Researcher: A phenylalanine sits at the start of a target helix, beside a loop rich in charged residues. What protein is this?

Modeller: A restriction endonuclease from Anaerolineaceae bacterium 4572_78, possibly just one domain of it. Every structure and binding outcome here is a model's prediction, not a measurement.

Researcher: The target sequence is MKGDCICLSYNKFDSFYIKDVTMKFSDSKSVEDVQKKYPIYNRFENFVPNHRVELPQLYQDDIQFALSKQADVESEMFYREYLIAPFMSEAWKRHRDLKLWVNRRLVYKDELTGEPDYFLANKSKGTTTNQVGNPLLAVAEAKQEKFTEGWGQCLAAMIACQKINADENITIYGMVATSELWQFAKLHGDTFTRNIRAYTIHMPEQLFGALDYMFGEYEKHV

The starting design, a 66-residue minibinder, is MTIEERREARDLVERARAYFERVRRDGSEDVEDGAVVLLMARRAYRYADPDLYEQARLFLDELERR

A model of the two together, with the target as the first chain:
């Protein structure tokens, strides 16, 4: 939320001290939109290991059932609930020292805010459960299969995560997912690297392997 | 998406289909990656998505170099 309730008609000095130029993640419609405000280098490289990790058969059955029943166009919540959430839940269960936040607002000062579909954080020492800790991974869903817009929003969230951590050595991972395709990226320093290989729910053990890799990388930083 | 960009995306679908059919016919271990890149190309074309197009093109370039 913007922190300004004060009209700009106040004297110039007061208006200057009350900042109201908060960027919402949803304001970004592309990586290029983010690059207008942040000096981010965008590149492609394969960095996710392509290996299989077993996904319990119950989850595979549930995913196949949902796929067999989906209409030509479904709501965003259908994809999240039936096609994305099972992977996120199982990956989280295998990395229990982390906290997976769902539709929780992510805020960096008066500069960046938004509600990524998910973000993964370590637990903060001595903080309440209402504090988000150090966010380490941001997830956006690509609405209407628009990966260009999804990456703009996801990168903005990843930059917010990076700034909250304030540690140049921490890599922030990100992903954009639709009904069938999942794409992965990382942000380290000023370099945003997108994984060249995408992943699909039709090869669920490879997709789960990618998720397990990224969640496991964050346990190394706990 | 411009007419030229849409043509390029359609051409990428055809490249990806040809690659997938070749690796499937040959029994290559790359058949799964071929299926993935074809899915990416088809979606990039269907939804006119420039980021997915670029990613699919780069992946197909990599696969064809193997």

Modeller: That phenylalanine is the target's Phe147. The binder faces the site with its second and third helices and the loop between them. All mutations are in the binder, and each mutant is built on and compared with the incumbent, the best design so far.

Researcher: Take L52V with E62P, in the third helix. Leu52 rests against the target's Phe147 and Leu181, and Glu62 hydrogen-bonds to its Asn46. Is this a gain-of-binding mutant?

Modeller: No, it is predicted to lose binding. Valine no longer reaches Leu181, and proline makes no lasting contact. Proline also tends to disrupt helices, so either mutation could be responsible.

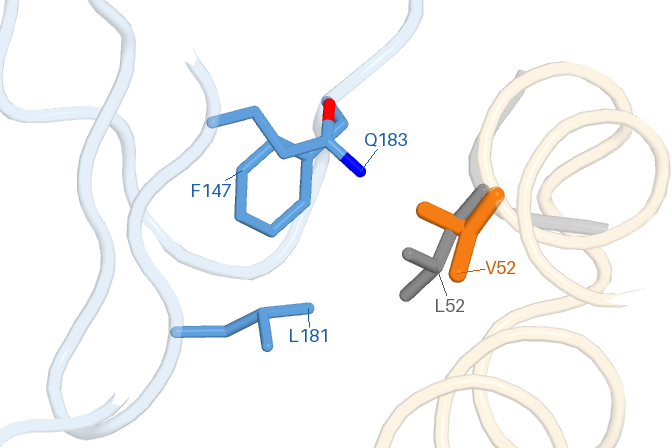
L52V near the target's Phe147 and Leu181, with the old side chain gray, the new one orange and target residues blue. Throughout, dashed lines are the polar contacts of just the one model drawn; the description keeps to bonds found in a majority of the models.

Researcher: Next, D49H with Q55Y. Asp49, in the loop, hydrogen-bonds to the target's Thr148 and the backbone of Phe147 and Thr148. Gln55 bonds to its Gln183 and the backbone of Asn195 and Ile196. Would the complex be more or less stable?

Modeller: Much less stable, by prediction. His49 bonds to the backbone of the target's Glu145 instead, and Tyr55 to its Arg194. Both original hydrogen-bond networks vanish, and the replacements probably cannot compensate.

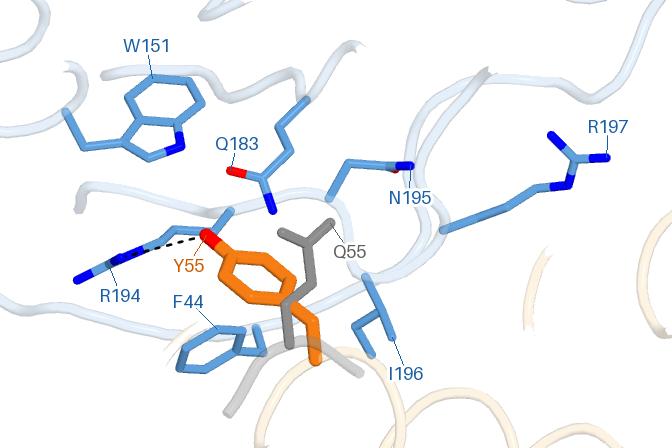
Q55Y with the target's Phe44, Gln183, Arg194 and Ile196.

Researcher: Does binding survive L52R with Q55D intact? Leu52 covers the target's Phe147 and Leu181, and Gln55, besides its hydrogen bonds, touches Phe44 and Ile196.

Modeller: No, it is expected to weaken. Asp55 keeps the Gln183 bond and forms a salt bridge with the target's Arg194, but loses the backbone bonds and packing. Arg52 leaves Leu181 and puts a charge against Phe147. Both seem poor trades.

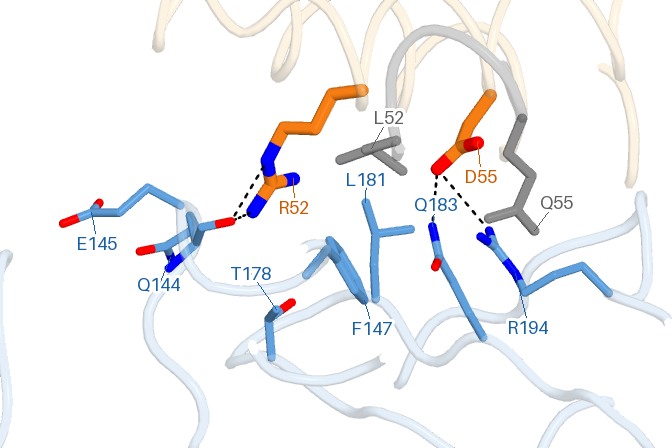
Q55D and L52R with the target's Phe147, Leu181, Gln183 and Arg194.

Researcher: What happens to binding with D33Q and L58V? Asp33, in the second helix, forms a salt bridge with the target's Arg197. Leu58, in the third, leans on its Phe44.

Modeller: Predicted binding drops sharply. Gln33 touches Arg197 and hydrogen-bonds to the target's Gln206, while Val58 trades Phe44 for Ile196. Losing the charge pair is a plausible cause, though it is not isolated.

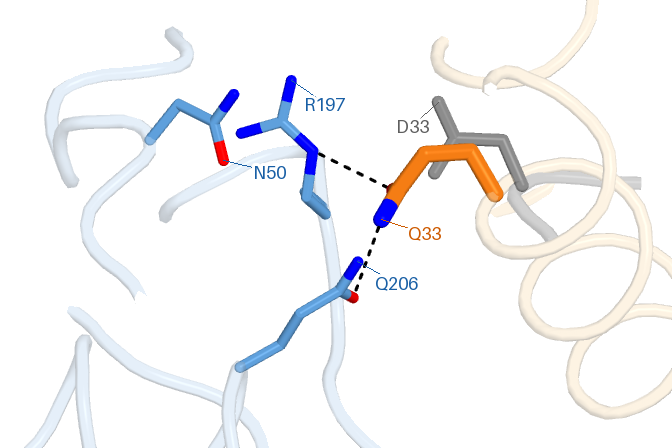
D33Q with the target's Arg197 and Gln206.

Researcher: Glu32, in the second helix, contacts the target's Met203 and Gln206 and pairs with its Arg52. Asp51, early in the third, meets its Thr148 and pairs with Arg194. Does E32D with D51S weaken or strengthen binding?

Modeller: It strengthens predicted binding, and this mutant becomes the incumbent. Asp32 keeps Met203 and Gln206. Ser51 keeps its backbone bond to Thr148 and hydrogen-bonds to Arg194. Both salt bridges go, so the contacts do not readily explain the gain. Perhaps removing a charge near the binder's Asp49 helps.

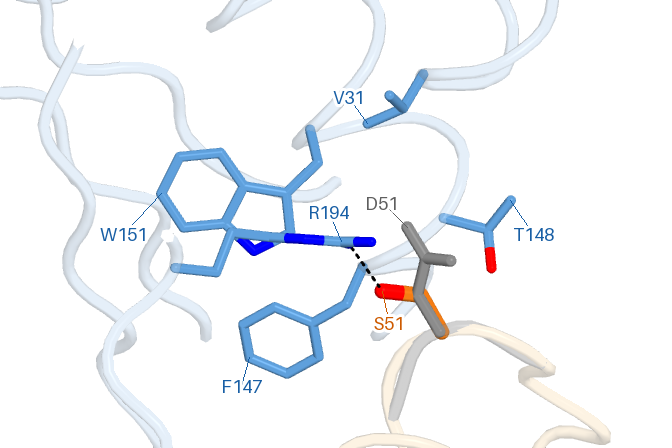
D51S with the target's Phe147, Thr148 and Arg194.

Researcher: Should L52I with F59M count as a gain of binding? Leu52 still lies on the target's Phe147 and Leu181, and Phe59, in the third helix, on its Ile196 and Arg197.

Modeller: No, the model shows a loss. Both replacements keep those partners, but the binder's Leu39 and Arg43 slip off Leu181. Altered side-chain shapes may disturb the surrounding fit.

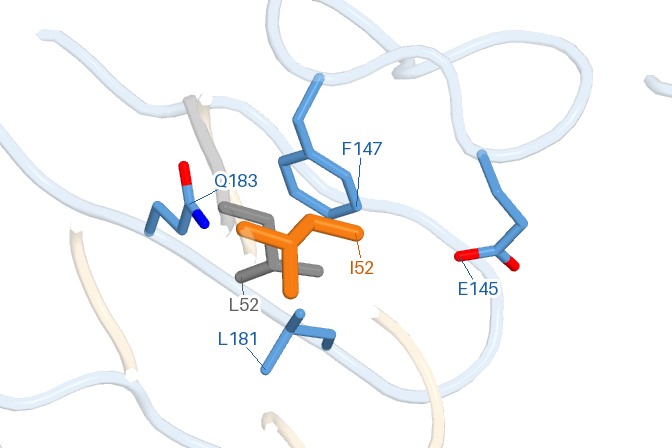
L52I with the target's Phe147 and Leu181.

Researcher: Consider Q55H with L58I. Gln55 bonds to the target's Gln183 and to the backbone of Asn195 and Ile196, while Leu58 touches only Phe44. Is the complex more or less stable?

Modeller: More stable in the prediction, so both mutations join the incumbent. His55 preserves the backbone bonds and exchanges the Gln183 bond for one to the target's Arg194. Ile58 spans Phe44 and Ile196. Broader nonpolar packing with the backbone bonds intact may explain it, but neither mutation earns the credit alone.

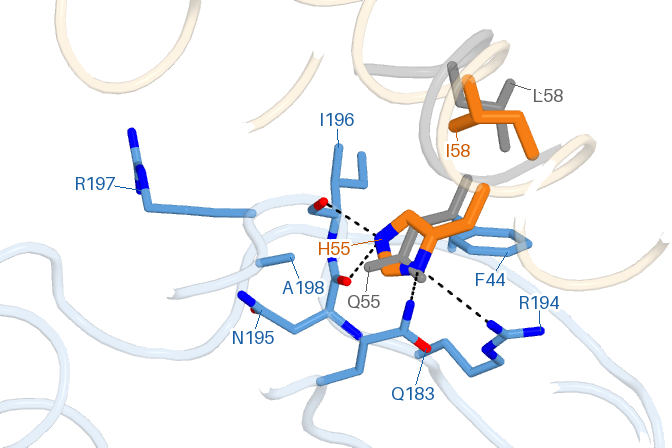
Q55H and L58I with the target's Phe44, Arg194, Asn195 and Ile196.

Researcher: Does binding survive R43K with L52T? Arg43, in the second helix, forms salt bridges with the target's Glu145 and Glu180, and Leu52 sits on its Phe147 and Leu181.

Modeller: Yes, it is predicted to stay intact, and the incumbent stands. Lysine keeps both bridges and reaches Leu181, perhaps offsetting threonine, which only grazes Phe147 and Gln183. Leucine is apparently not indispensable here.

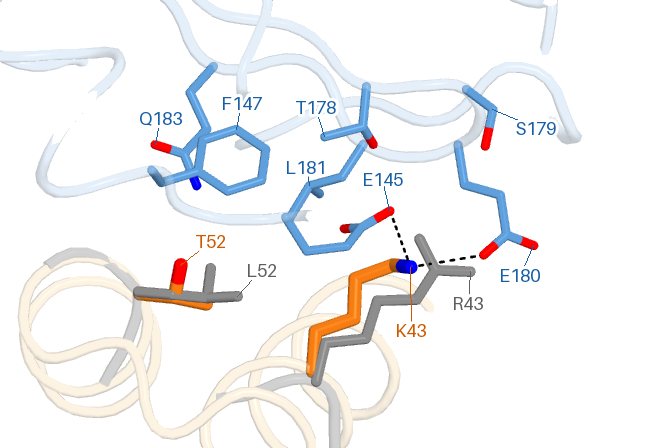
R43K and L52T with the target's Glu145, Phe147, Glu180 and Leu181.

Researcher: What happens with R43S and Y47L? Arg43 pairs with those same glutamates, and Tyr47, a turn further along, lies against the target's Glu145.

Modeller: Binding likely stays put, in the model. Ser43 loses the bridges, while Leu47 still touches Glu145. The binder's Arg46 now pairs with Glu145, which may make up the difference.

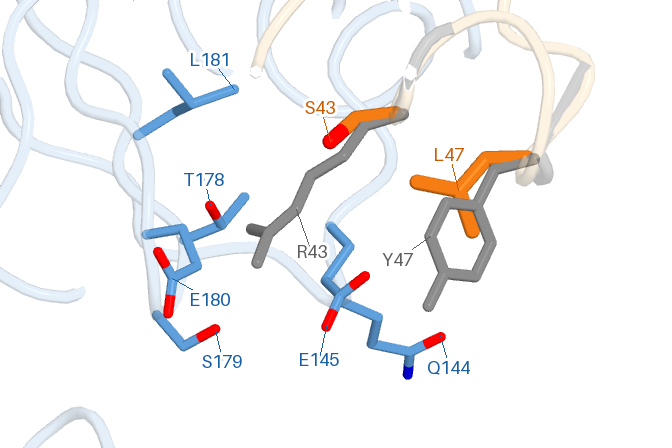
R43S and Y47L with the target's Glu145, Glu180 and Leu181.

Researcher: Does D32Y with R43K weaken or strengthen binding? Asp32 touches the target's Met203 and hydrogen-bonds to its Gln206, while Arg43 bridges Glu145 and Glu180.

Modeller: Neither; computed binding is steady. Tyr32 keeps Met203 but drops the hydrogen bond, suggesting that bond is dispensable. Lysine again supplies the positive charge for both glutamates.

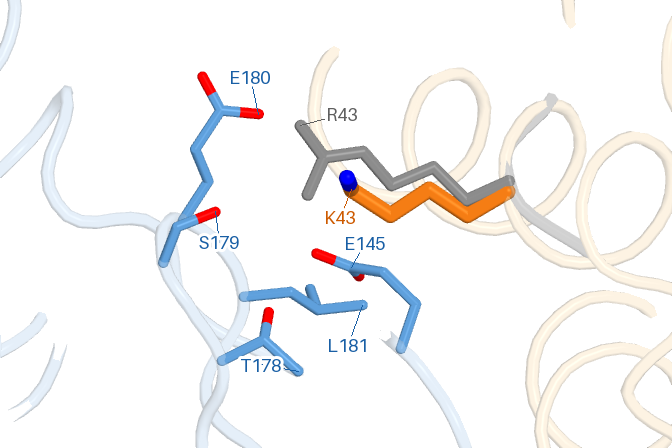
R43K with the target's Glu145 and Glu180.

Researcher: Is D32M with D49V a gain-of-binding mutant? Asp32 meets the target's Met203 and Gln206, and Asp49 bonds to its Phe147 and Thr148.

Modeller: No, it loses predicted binding. Met32 still touches both partners, but Val49 merely rests on the target's Glu145, and the binder's Ser51 loses its backbone bond to Thr148. Position 49 is the likelier cause: a carboxylate can accept hydrogen bonds from backbone amides at the start of a helix, and valine's side chain cannot.

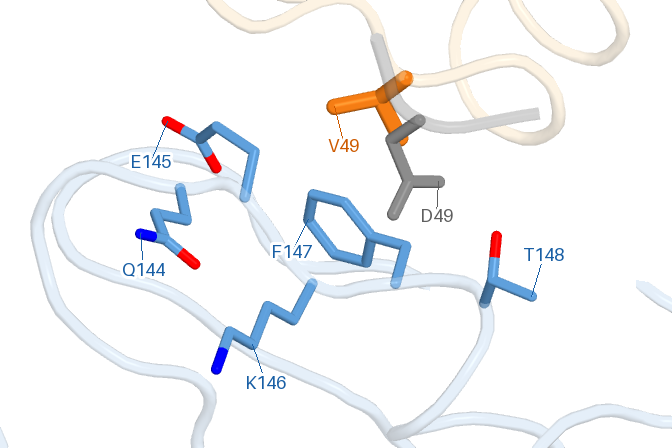
D49V with the target's Glu145, Phe147 and Thr148.

Researcher: Now R43K with I58V. Arg43 pairs with the target's Glu145 and Glu180, and Ile58 covers its Phe44 and Ile196. More stable or less?

Modeller: About equally stable, as modelled. Both replacements keep those partners. Valine's tolerance here points toward D33Q as the cause of the earlier sharp drop, although the surrounding design differs.

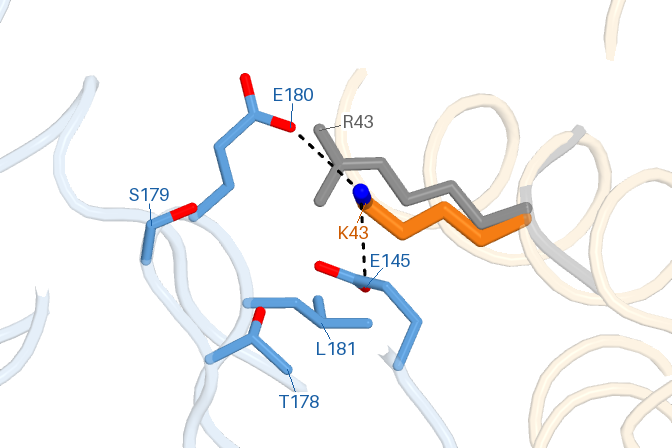
R43K beside the target's Glu145, Glu180 and Leu181.

Researcher: Does binding come through D32Q with Y47K intact? Asp32 contacts the target's Met203 and Gln206, and Tyr47 its Glu145.

Modeller: Yes, predicted binding holds. Gln32 reproduces the aspartate's contacts without a charge, and Lys47 only brushes Glu145. Both positions seem permissive.

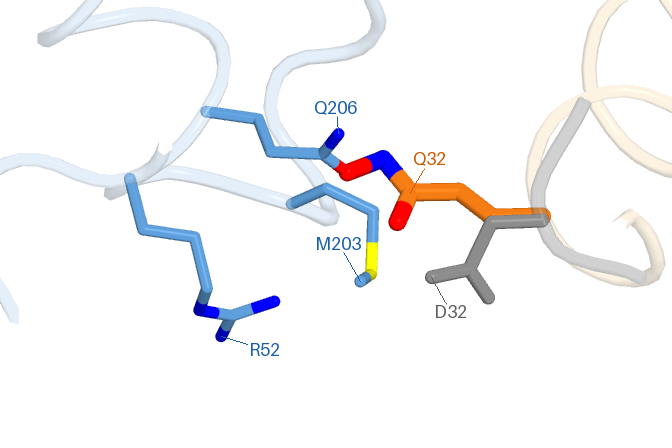
D32Q with the target's Arg52, Met203 and Gln206.

Researcher: What about P50S with S51T, at the start of the third helix? Pro50 hardly reaches the target's Thr148. Ser51 touches its Phe147 and bonds to Thr148 and Arg194.

Modeller: Binding is expected to stay level. Ser50 remains peripheral. Thr51 keeps the packing and backbone bond, and swaps the Arg194 bond for another to Thr148. Either small hydroxyl side chain appears to fit.

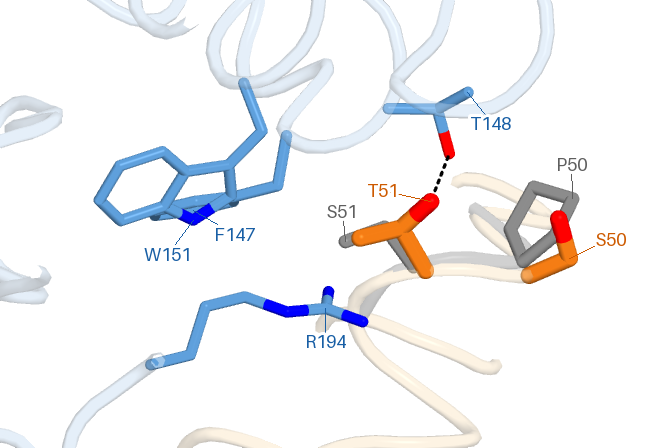
S51T and P50S with the target's Phe147, Thr148 and Arg194.

Researcher: Does D49L with I58L weaken or strengthen binding? Asp49 bonds to the target's Phe147 and Thr148, and Ile58 lies across its Phe44 and Ile196.

Modeller: It greatly weakens predicted binding. Leu49 touches only the target's Glu145, the binder's Ser51 pulls away from Phe147 and Thr148, and Leu58 loses Ile196. This fits the idea that Asp49 secures the loop, though reverting position 58 may add to the damage.

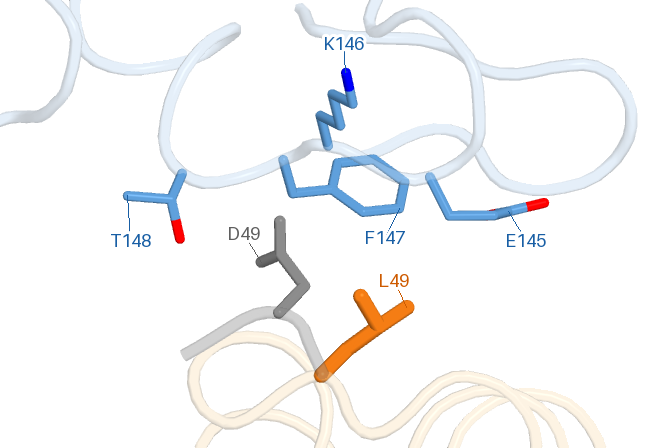
D49L with the target's Glu145, Phe147 and Thr148.

Researcher: Should L52F with E54D be considered a gain? Leu52 contacts the target's Phe147 and Leu181, and Glu54, also in the third helix, its Phe44.

Modeller: No, the prediction is a loss. Phe52 keeps both partners, but the binder's Ser51 comes off Phe147, and the shorter Asp54 has no lasting contact. Crowding by the ring or lost reach could explain it.

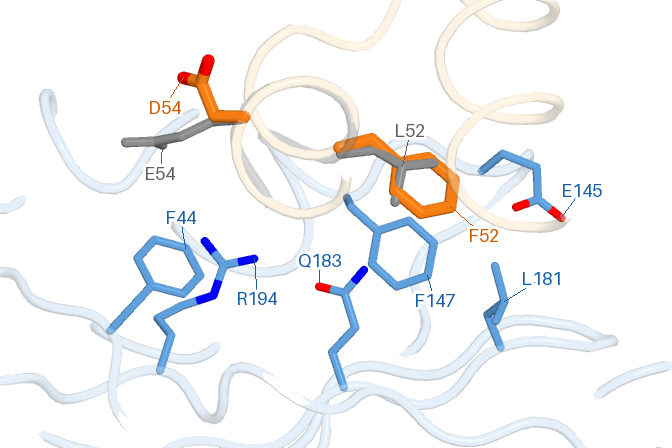
L52F and E54D with the target's Phe44, Phe147 and Leu181.

Researcher: Which design comes out best overall?

Modeller: The incumbent carrying E32D, D51S, Q55H and L58I. It is predicted to bind better than the start, with a confidently modelled interface: MTIEERREARDLVERARAYFERVRRDGSEDVDDGAVVLLMARRAYRYADPSLYEHARIFLDELERR

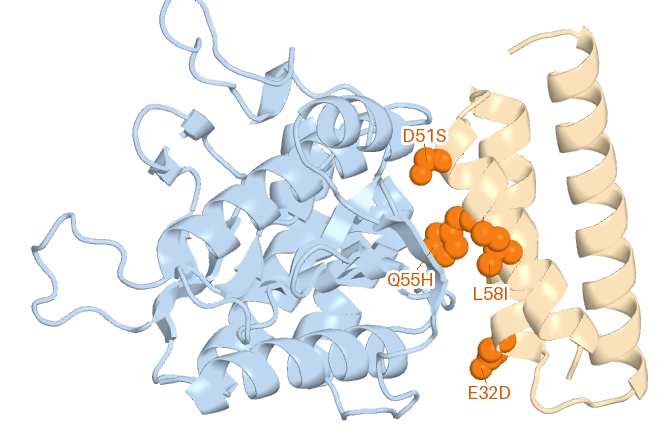
The whole final complex, with the target pale blue, the binder pale orange and side chains that differ from the start as orange spheres.

Researcher: So what does this target want from a binder?

Modeller: The predictions favor hydrogen bonds to its backbone, surrounded by nonpolar packing. They favor Asp49 facing the target's Phe147 and Thr148, serine or threonine at binder position 51, and His55 facing the backbone of Asn195 and Ile196. Isoleucine or valine suits position 58, over the target's Phe44 and Ile196. Leu52 and Phe59 are the safest choices for their nonpolar contacts, and Asp33 appears worth keeping opposite the target's Arg197. Binder positions 32, 43, 47 and 50 allow more variety.

The predictions argue against nonpolar side chains or histidine at 49, tyrosine or aspartate at 55, and proline within the third helix. Since every mutation arrives paired with another, these preferences remain inferences.